# Mutating an antibody against a YlxR family protein

The target is a YlxR family protein from Erysipelotrichia: MAKLIYRQCVLTRQKQLRNTMFRIVRTPTREVKVDLTYSEKGRGCYLLKDKDVINKAQKKGLLERNLKVSDCQTIYDALLALLE

The starting antibody Fv, with each chain numbered sequentially: VH: QVQLLESGGKLVKPGGSLRLSCAASGFTFGDYIMIWIRQAPGKGLEWISYISYEGDEKIYADSLMGRFTISRDNAKNSLYLQMNSLRTEDTAVYYCARLDPKKIAGVTVVRSIGHWGQGTLVTVSS VL: DIVMTQSPLSLPVTPGEPASISCRSSQSSLEGNSVKNIEWYLQKPGQSPQLLIYLGKYRLSGVPDRFSGSGSGTDFTLKISRVEAEDAGVYYCMQFEGNTRTFGGGTKVEIK

The two are predicted to dock like this:
């Protein structure tokens, strides 16, 4: 039936079902996007679709660290908006 | 303005082949993912194929059973659908469509089917 | 394969009255997904389809605010608060999964 794919959340460090997580990707052209289809090319990392997880990741700068970019404020804002 | 114009739809016999074209204008064609969608007479919509910006990734609905090939020529602003081994159930209006990025908080999050052509009718009948 | 089931199949509506269209996904894995992978499209008589709502609730620019989308898990709804004559046509929900897309069977809204 459906394939079960697991990825590690960068905050919890636990493997969870991929569909429970946002994928955030830095594309080859250095654009940072939210990848809801899990199909974008580039360096990616995962965060659970959970407001507490995203807020903690923001406080710790985890997207910036994992994607090697200086500022992900608009990304954290987009992730939180998607959960509303 | 964005325009998509399909052509090549006609009556063909079962087992035959047909190539559809879609002429694009009003945008930088190579910057967009393109898809084909069909609609049998009196029926609903069915997504059938997807092609990436450079044509290096092509995806098909399982229902096609490998009989169709999507392609593009970015220099000619054209999208194509090669249809082989046609069956009566392939009778439909075929739409080309452009996937448009959608943004939340200024960030691209999905691509939606934002622009559709007018469609071209393919009839498969003895 | 994902199946998207719409109801009702046909919906006659008096102008000025509300309309509600339901869409249900067969994909049980969506129950763990808080983000809506659903779009709504309208095909007016004699026209190509047009996008109304993406991500389950966001209206495309130019779509009137009488259209609203809601739902979660496997159940989704499109509401029209006060139907107008121009709203006649067939409404389709669509679920995306990766780069594939599955449409519902359609709901024909007729203005009485």
């Amino acid at each position: 039936m459906a394939k079960l794919i697991y990825r590690q959340c960068v905050l919890t460090r636990q493997k969870q079902l991929r569909n429970t997580m946002f994928r955030i990707v830095r594309t080859p052209t250095r654009e940072v996007k939210v990848d809801l289809t899990y199909s974008e090319k580039g360096r990616g990392c995962y965060l659970l679709k959970d407001k507490d997880v995203i807020n903690k990741a923001q406080k710790k700068g985890l997207l910036e660290r994992n994607l090697k970019v200086s500022d992900c404020q608009t990304i954290y804002d987009a992730l939180l908006a998607l959960l509303e | 303005q964005v325009q998509l114009l399909e052509s090549g739809g006609k009556l063909v016999k079962p087992g035959g082949s047909l190539r559809l074209s879609c002429a694009a204008s009003g945008f930088t064609f190579g910057d967009y993912i393109m898809i084909w969608i069909r609609q049998a007479p009196g029926k609903g919509l069915e997504w059938i194929s997807y092609i990436s910006y450079e044509g290096d990734e092509k995806i098909y609905a399982d229902s096609l059973m490998g009989r169709f090939t999507i392609s593009r020529d970015n220099a000619k602003n054209s999208l194509y659908l090669q249809m082989n081994s046609l069956r009566t159930e392939d009778t439909a209006v075929y739409y080309c469509a452009r996937l448009d990025p959608k943004k939340i908080a200024g960030v691209t999050v999905v691509r939606s089917i934002g622009h559709w052509g007018q469609g071209t009718l393919v009839t498969v009948s003895s | 394969d994902i199946v998207m089931t719409q109801s009702p199949l046909s919906l006659p509506v008096t102008p000025g009255e509300p309309a509600s269209i339901s869409c249900r996904s067969s994909q049980s894995s969506l129950e763990g997904n808080s983000v809506k992978n659903i779009e709504w499209y309208l095909q007016k008589p004699g026209q190509s389809p047009q996008l109304l709502i993406y991500l389950g609730k966001y209206r495309l620019s130019g779509v009137p605010d009488r259209f609203s989308g809601s739902g979660s898990g496997t159940d989704f709804t499109l509401k029209i608060s006060r139907v107008e004559a121009e709203d006649a046509g067939v409404y389709y929900c669509m679920q995306f999964e990766g780069n594939t897309r599955t449409f519902g069977g359609g709901t024909k809204v007729e203005i009485k």

All structures and outcomes here are a model's predictions, and none has been checked by experiment.

1. Light F96N lowers predicted affinity relative to the starting design. In CDR-L3, the phenylalanine ring rests against target T37, which the smaller, polar asparagine only grazes. Light G98 gains a backbone hydrogen bond with that threonine, but heavy T108 loses its packing against target K33. The lost packing may outweigh the new bond.

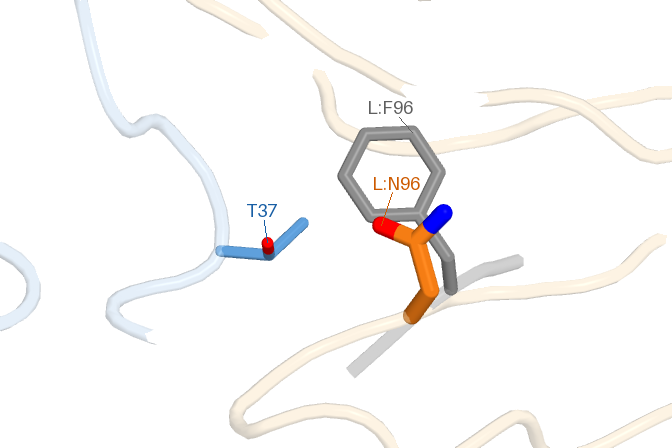
Light F96N beside target T37, with the old side chain in gray, the new one in orange and the target in blue. In every panel, a dashed line is a polar contact in that particular model; the description keeps to bonds found in a majority of the models.

2. Light G32L with light Y58L is disfavored by the calculation. The CDR-L1 glycine brushes target N19 and T20, and the CDR-L2 tyrosine brushes target A81. Neither leucine keeps a steady contact, and the antibody shifts on the target, perhaps because a loop changes shape.

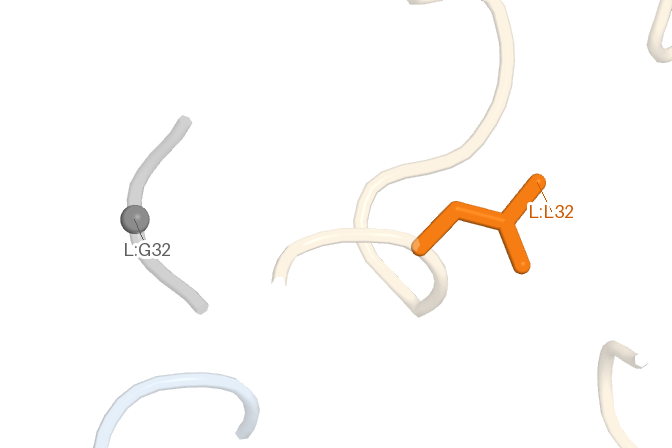
Light G32L, with the old binder laid onto the new pose.

3. Light N37L improves predicted binding, and this mutant becomes the current lead. The CDR-L1 asparagine has no lasting contact with the target, whereas leucine settles against target L36. Pairing these nonpolar side chains probably helps by shielding them from water.

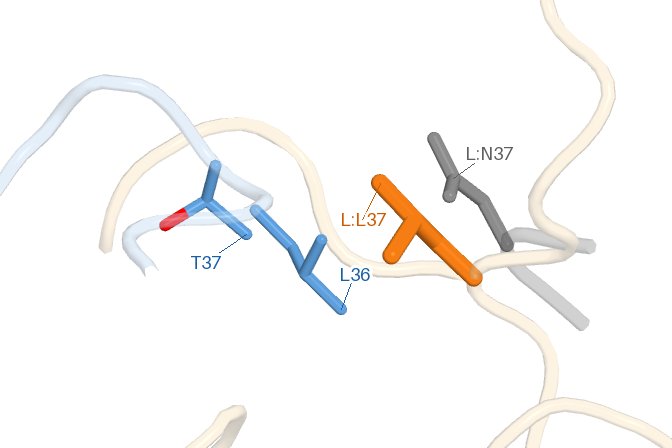
Light N37L with target L36 and T37.

4. Heavy T108I with light G98F underperforms the current lead in silico. In CDR-H3, isoleucine preserves threonine's packing against target K33 and its backbone hydrogen bond with target V34. In CDR-L3, phenylalanine leans on target R18, where glycine only skims target T37 and S39. These contacts do not explain the decline.

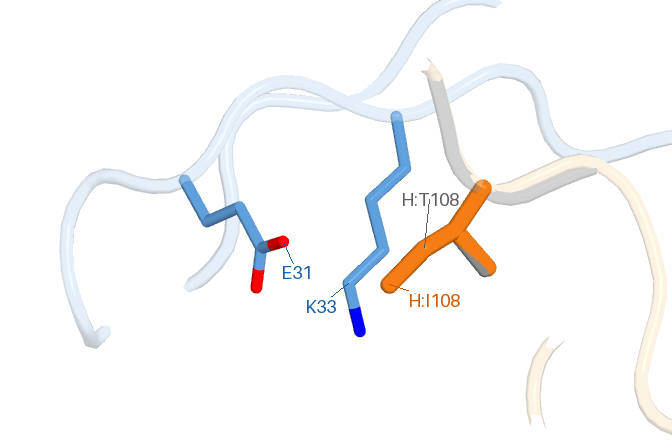
Heavy T108I with target E31 and K33.

5. Light Y58R leaves predicted binding essentially unchanged and is not kept. Arginine turns a glancing contact with target A81 into a hydrogen bond to its backbone, while heavy T108 stops packing against target K33. The gain and the loss may cancel.

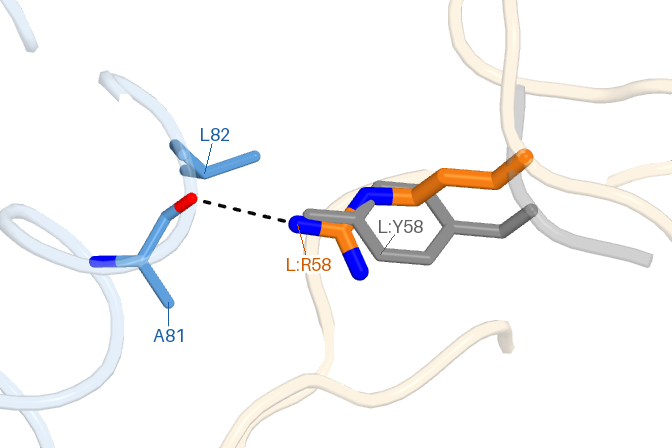
Light Y58R with target A81 and L82.

6. With heavy T108R and light F96R, predicted affinity falls sharply. Heavy position 108 gives up target K33 and the backbone bond to target V34 for a faint touch on target L82, and light position 96 loses target T37. The antibody adopts a different pose, suggesting that one or both long, charged side chains fit the original poorly.

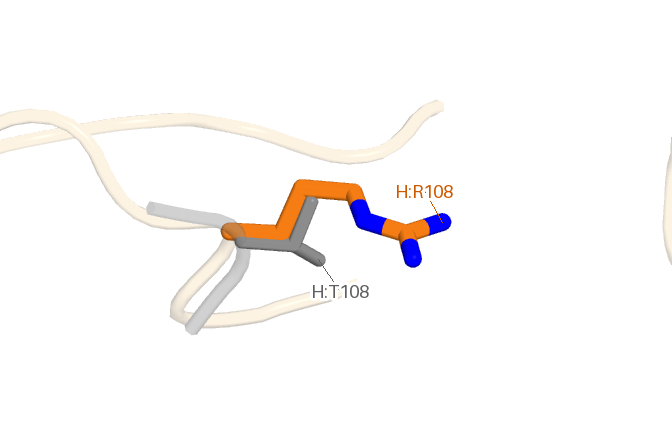
Heavy T108R, with the old binder superimposed on the new pose.

7. Heavy V109I plus heavy R111W reduces predicted binding. Isoleucine extends valine's contact with target V34 to target L36 and L82, but tryptophan cannot reproduce arginine's salt bridge to target E40. Nearby in CDR-H3, heavy V107 and T108 come off target K33, and the backbone bond to target V34 breaks. These losses seem to outweigh both the added packing and the removal of a positive charge near target K33.

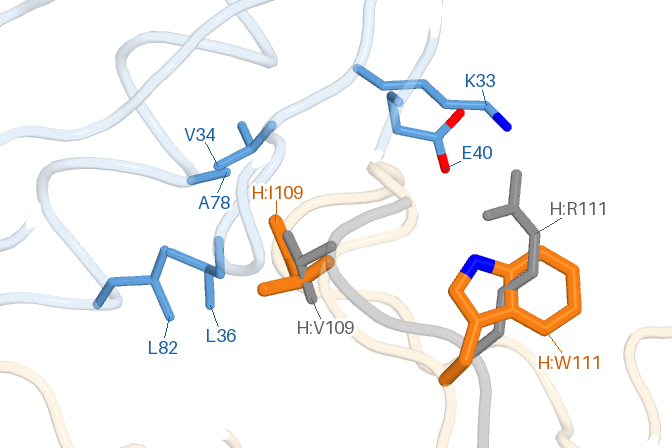
Heavy V109I and R111W with target K33, V34, L36, E40, A78 and L82.

8. Light F96K performs about as well as the current lead in silico and is set aside. Lysine only grazes target T37, heavy A105 loses target D77, and light V35 loses target F22 and L36. In exchange, light E31 forms a salt bridge with target R18 and light K36 meets target L82. That compensation may be why lysine is tolerated where asparagine is not.

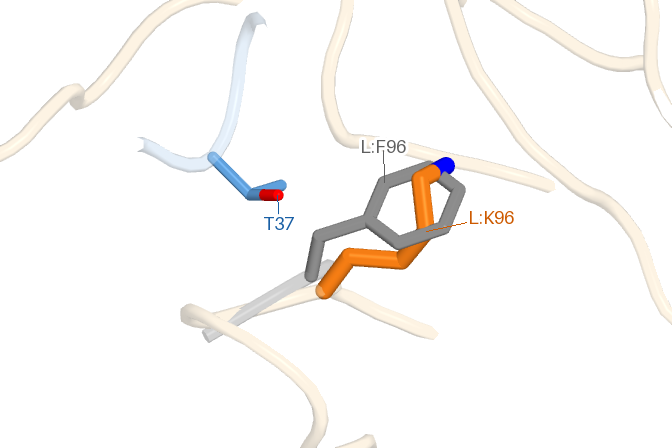
Light F96K with target T37.

9. Light L30M makes little difference to predicted affinity, so the current lead stands. The CDR-L1 leucine sits against target N19, while the more flexible methionine hardly reaches it. Heavy T108 also loses its packing against target K33, but neither loss appears costly here.

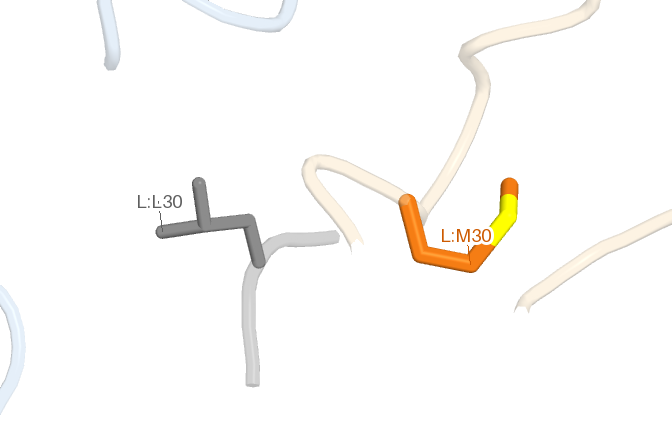
Light L30M, with the old binder overlaid on the new pose.

10. With heavy K102M and light F96Y, predicted binding holds steady, and neither is kept. Heavy position 102, in CDR-H3, has no stable target contact as lysine or methionine. Tyrosine lies against target T37 as phenylalanine does, consistent with their shared ring doing the same job.

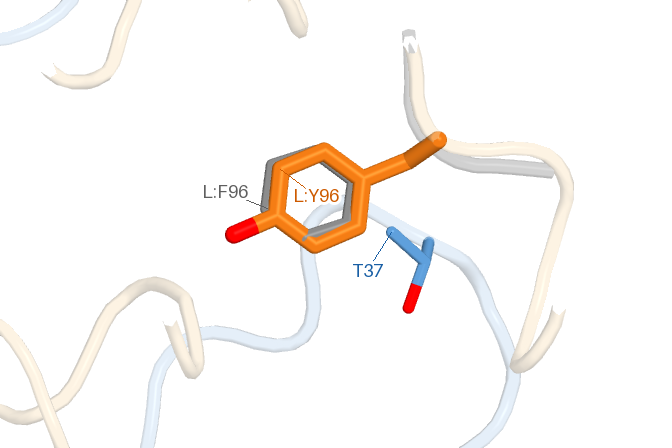
Light F96Y with target T37.

11. The combination of light L37I, K57A and G98N is strongly disfavored by the calculation. Isoleucine, which branches closer to the backbone than leucine, loses target L36, and alanine gives up a faint CDR-L2 contact with target E84. Asparagine gains a hydrogen bond to target R18, but light V35 slips off target L36 and heavy A105 off target D77. Uncovering target L36 is a plausible cause, though no single mutation can be blamed.

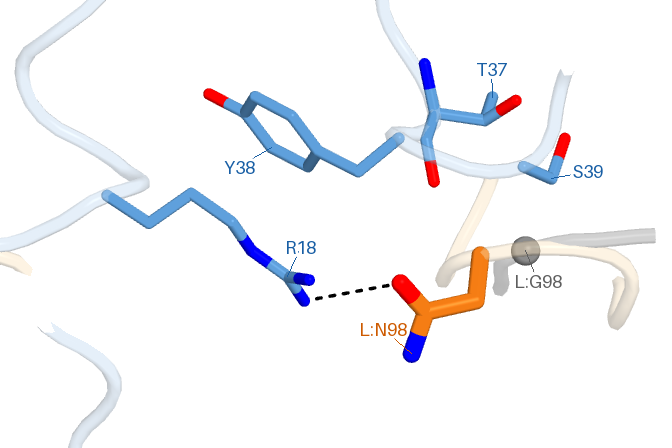
Light G98N with target R18, T37, Y38 and S39.

12. Light L55F with light G98K greatly reduces predicted binding. In the current lead, the CDR-L2 leucine skims target L36 and L82, and the glycine skims target T37 and S39. The model cannot place the mutant reliably, so its contacts are unknown. Crowding by the larger side chains is one possibility.

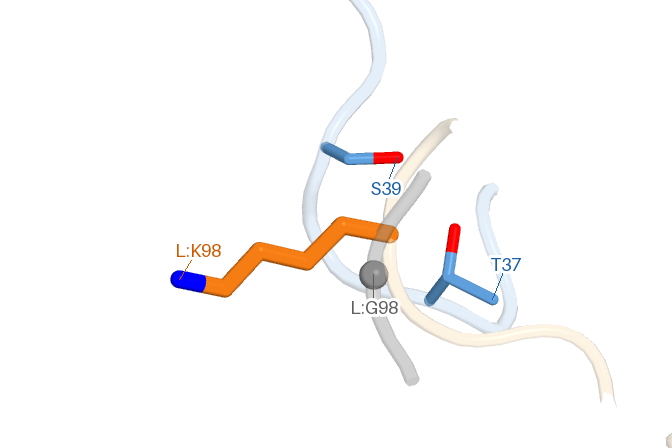
Light G98K with target T37 and S39.

13. Predicted affinity falls with heavy D56W and light G98A. The CDR-H2 aspartate forms a salt bridge with target K41, whereas the uncharged tryptophan finds no steady partner. Alanine retains glycine's slight contact with target T37 but not with target S39. The lost charge pair may be responsible, although replacing the flexible glycine could also matter.

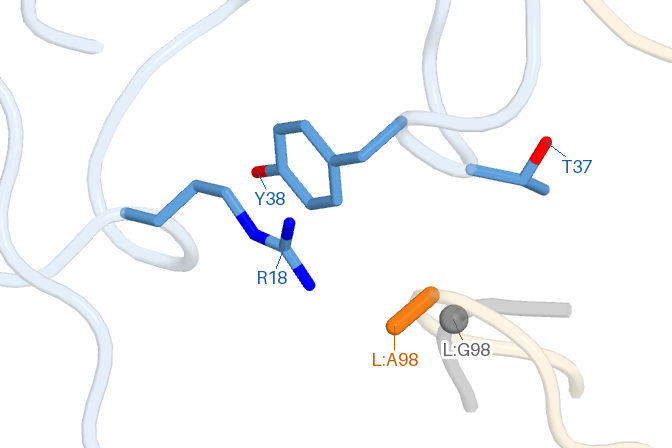
Light G98A with target R18, T37 and Y38, the old binder laid onto the new pose.

14. Heavy V110G with light N37L reversed (L37N) and light N99P underperforms by a wide margin in silico. The CDR-H3 valine and the CDR-L1 leucine both press against target L36, and their replacements largely abandon it. Proline removes a CDR-L3 hydrogen bond to target S39. Elsewhere, heavy A105 loses target D77 and heavy T108 gains a hydrogen bond to target E31. The result again suggests that target L36 needs nonpolar cover.

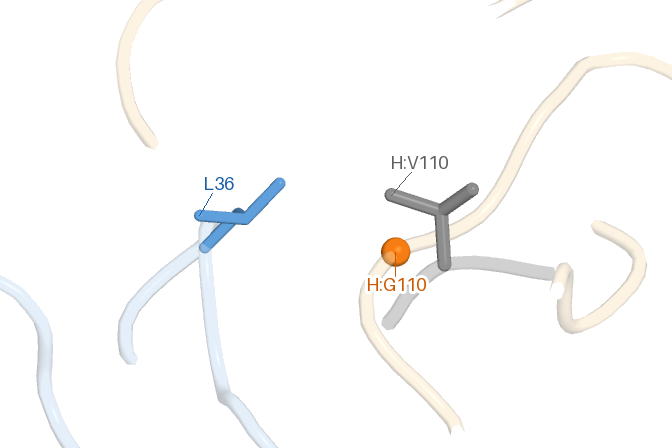
Heavy V110G with target L36.

15. Heavy A105F with light K36E is favored by the calculation, and both join light N37L in the current lead. The CDR-L1 lysine has no steady contact, but glutamate lies against target L36 and forms a salt bridge with target K49. In CDR-H3, phenylalanine keeps alanine's contact with target D77 and loses target A78. Light L55 settles onto target L82, while light V35 leaves target F22 and L36. The new charge pair is an appealing explanation, but neither mutation is tested alone.

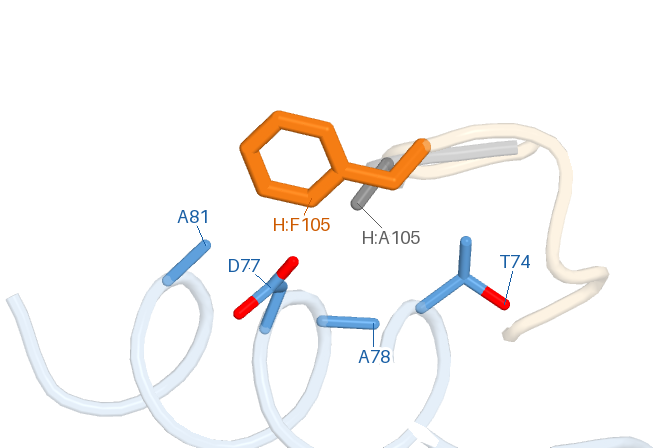
Heavy A105F with target T74, D77, A78 and A81.

16. Together, light E31D, K57S and N99P lower predicted affinity. The CDR-L1 glutamate brushes target K3, I5, R18 and N19, while the shorter aspartate reaches only the last of these. Serine loses lysine's hydrogen bond to the backbone of target E84, and proline touches target S39 without asparagine's hydrogen bond. The missing polar contacts may account for the drop.

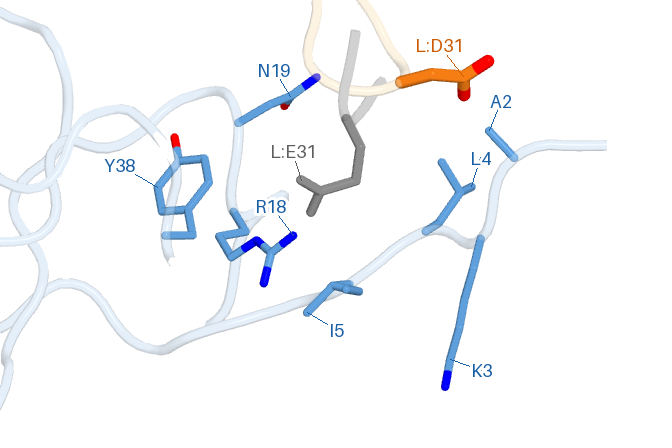
Light E31D with target A2, K3, L4, I5, R18, N19 and Y38.

17. With light L30V, Y58R and T100S, predicted affinity rises, and all three are kept. Valine preserves leucine's contact with target L17 and its backbone hydrogen bond to target N19, and adds nonpolar packing against target L4. Arginine, like tyrosine, only grazes target A81, and light position 100 in CDR-L3 has no steady contact either way. The contacts point toward valine, though its effect is not isolated.

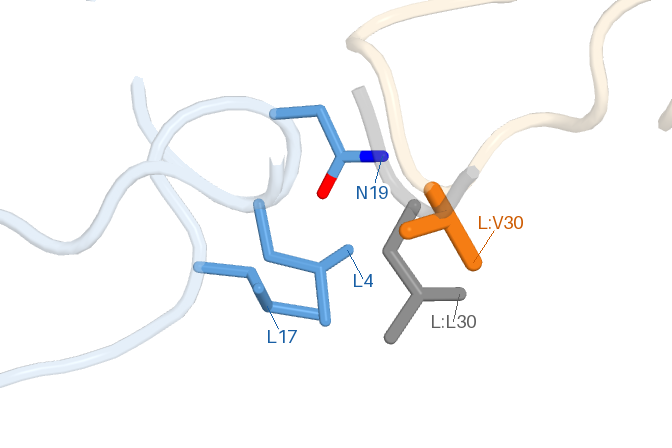
Light L30V with target L4, L17 and N19.

The best design overall is mutant 17, which carries heavy A105F and light L30V, K36E, N37L, Y58R and T100S. It far outperforms the starting antibody in silico, and its interface is modelled with confidence.

Its sequence is: VH: QVQLLESGGKLVKPGGSLRLSCAASGFTFGDYIMIWIRQAPGKGLEWISYISYEGDEKIYADSLMGRFTISRDNAKNSLYLQMNSLRTEDTAVYYCARLDPKKIFGVTVVRSIGHWGQGTLVTVSS VL: DIVMTQSPLSLPVTPGEPASISCRSSQSSVEGNSVELIEWYLQKPGQSPQLLIYLGKRRLSGVPDRFSGSGSGTDFTLKISRVEAEDAGVYYCMQFEGNSRTFGGGTKVEIK

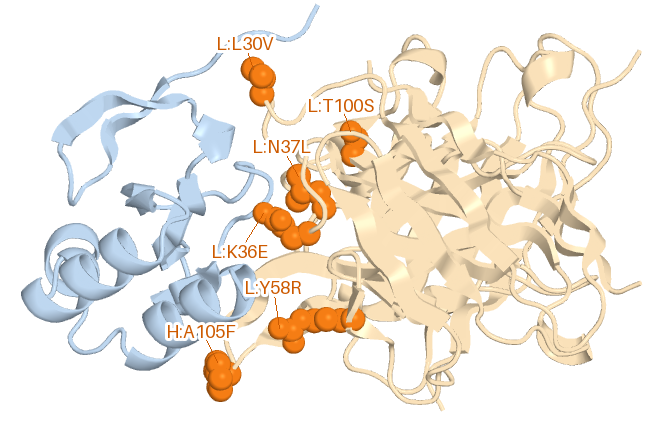
The final complex, with the target in pale blue, the binder in pale orange and the side chains that differ from the start as orange spheres.

What the predictions favor most clearly is nonpolar cover for target L36, supplied by leucine at light 37 and valine at heavy 110. Light N37L is the only gain traced to a single mutation. More nonpolar side chains extend the interface: heavy I104, V107 and V109 together cover target K33, V34, T74, I75, A78 and L82, heavy F105 meets target D77, light L55 meets target L82, and light V30 meets target L4 and L17.

The favored polar contacts pair an acid at light 36 with target K49, arginine at heavy 111 with target E40, and asparagine at light 99 with target S39. Threonine at heavy 108 hydrogen bonds to target E31 and, backbone to backbone, to target V34. An aromatic ring at light 96 suits target T37, although lysine is tolerated there.

The calculations argue against asparagine at light 96, against uncovering target L36, and against trading salt bridges for tryptophan. Every mutant that replaces light G98, light K57 or heavy T108, or puts proline at light 99, also has reduced predicted binding. Apart from light F96N, these warnings come from combined mutations, so the cost of each change on its own remains uncertain.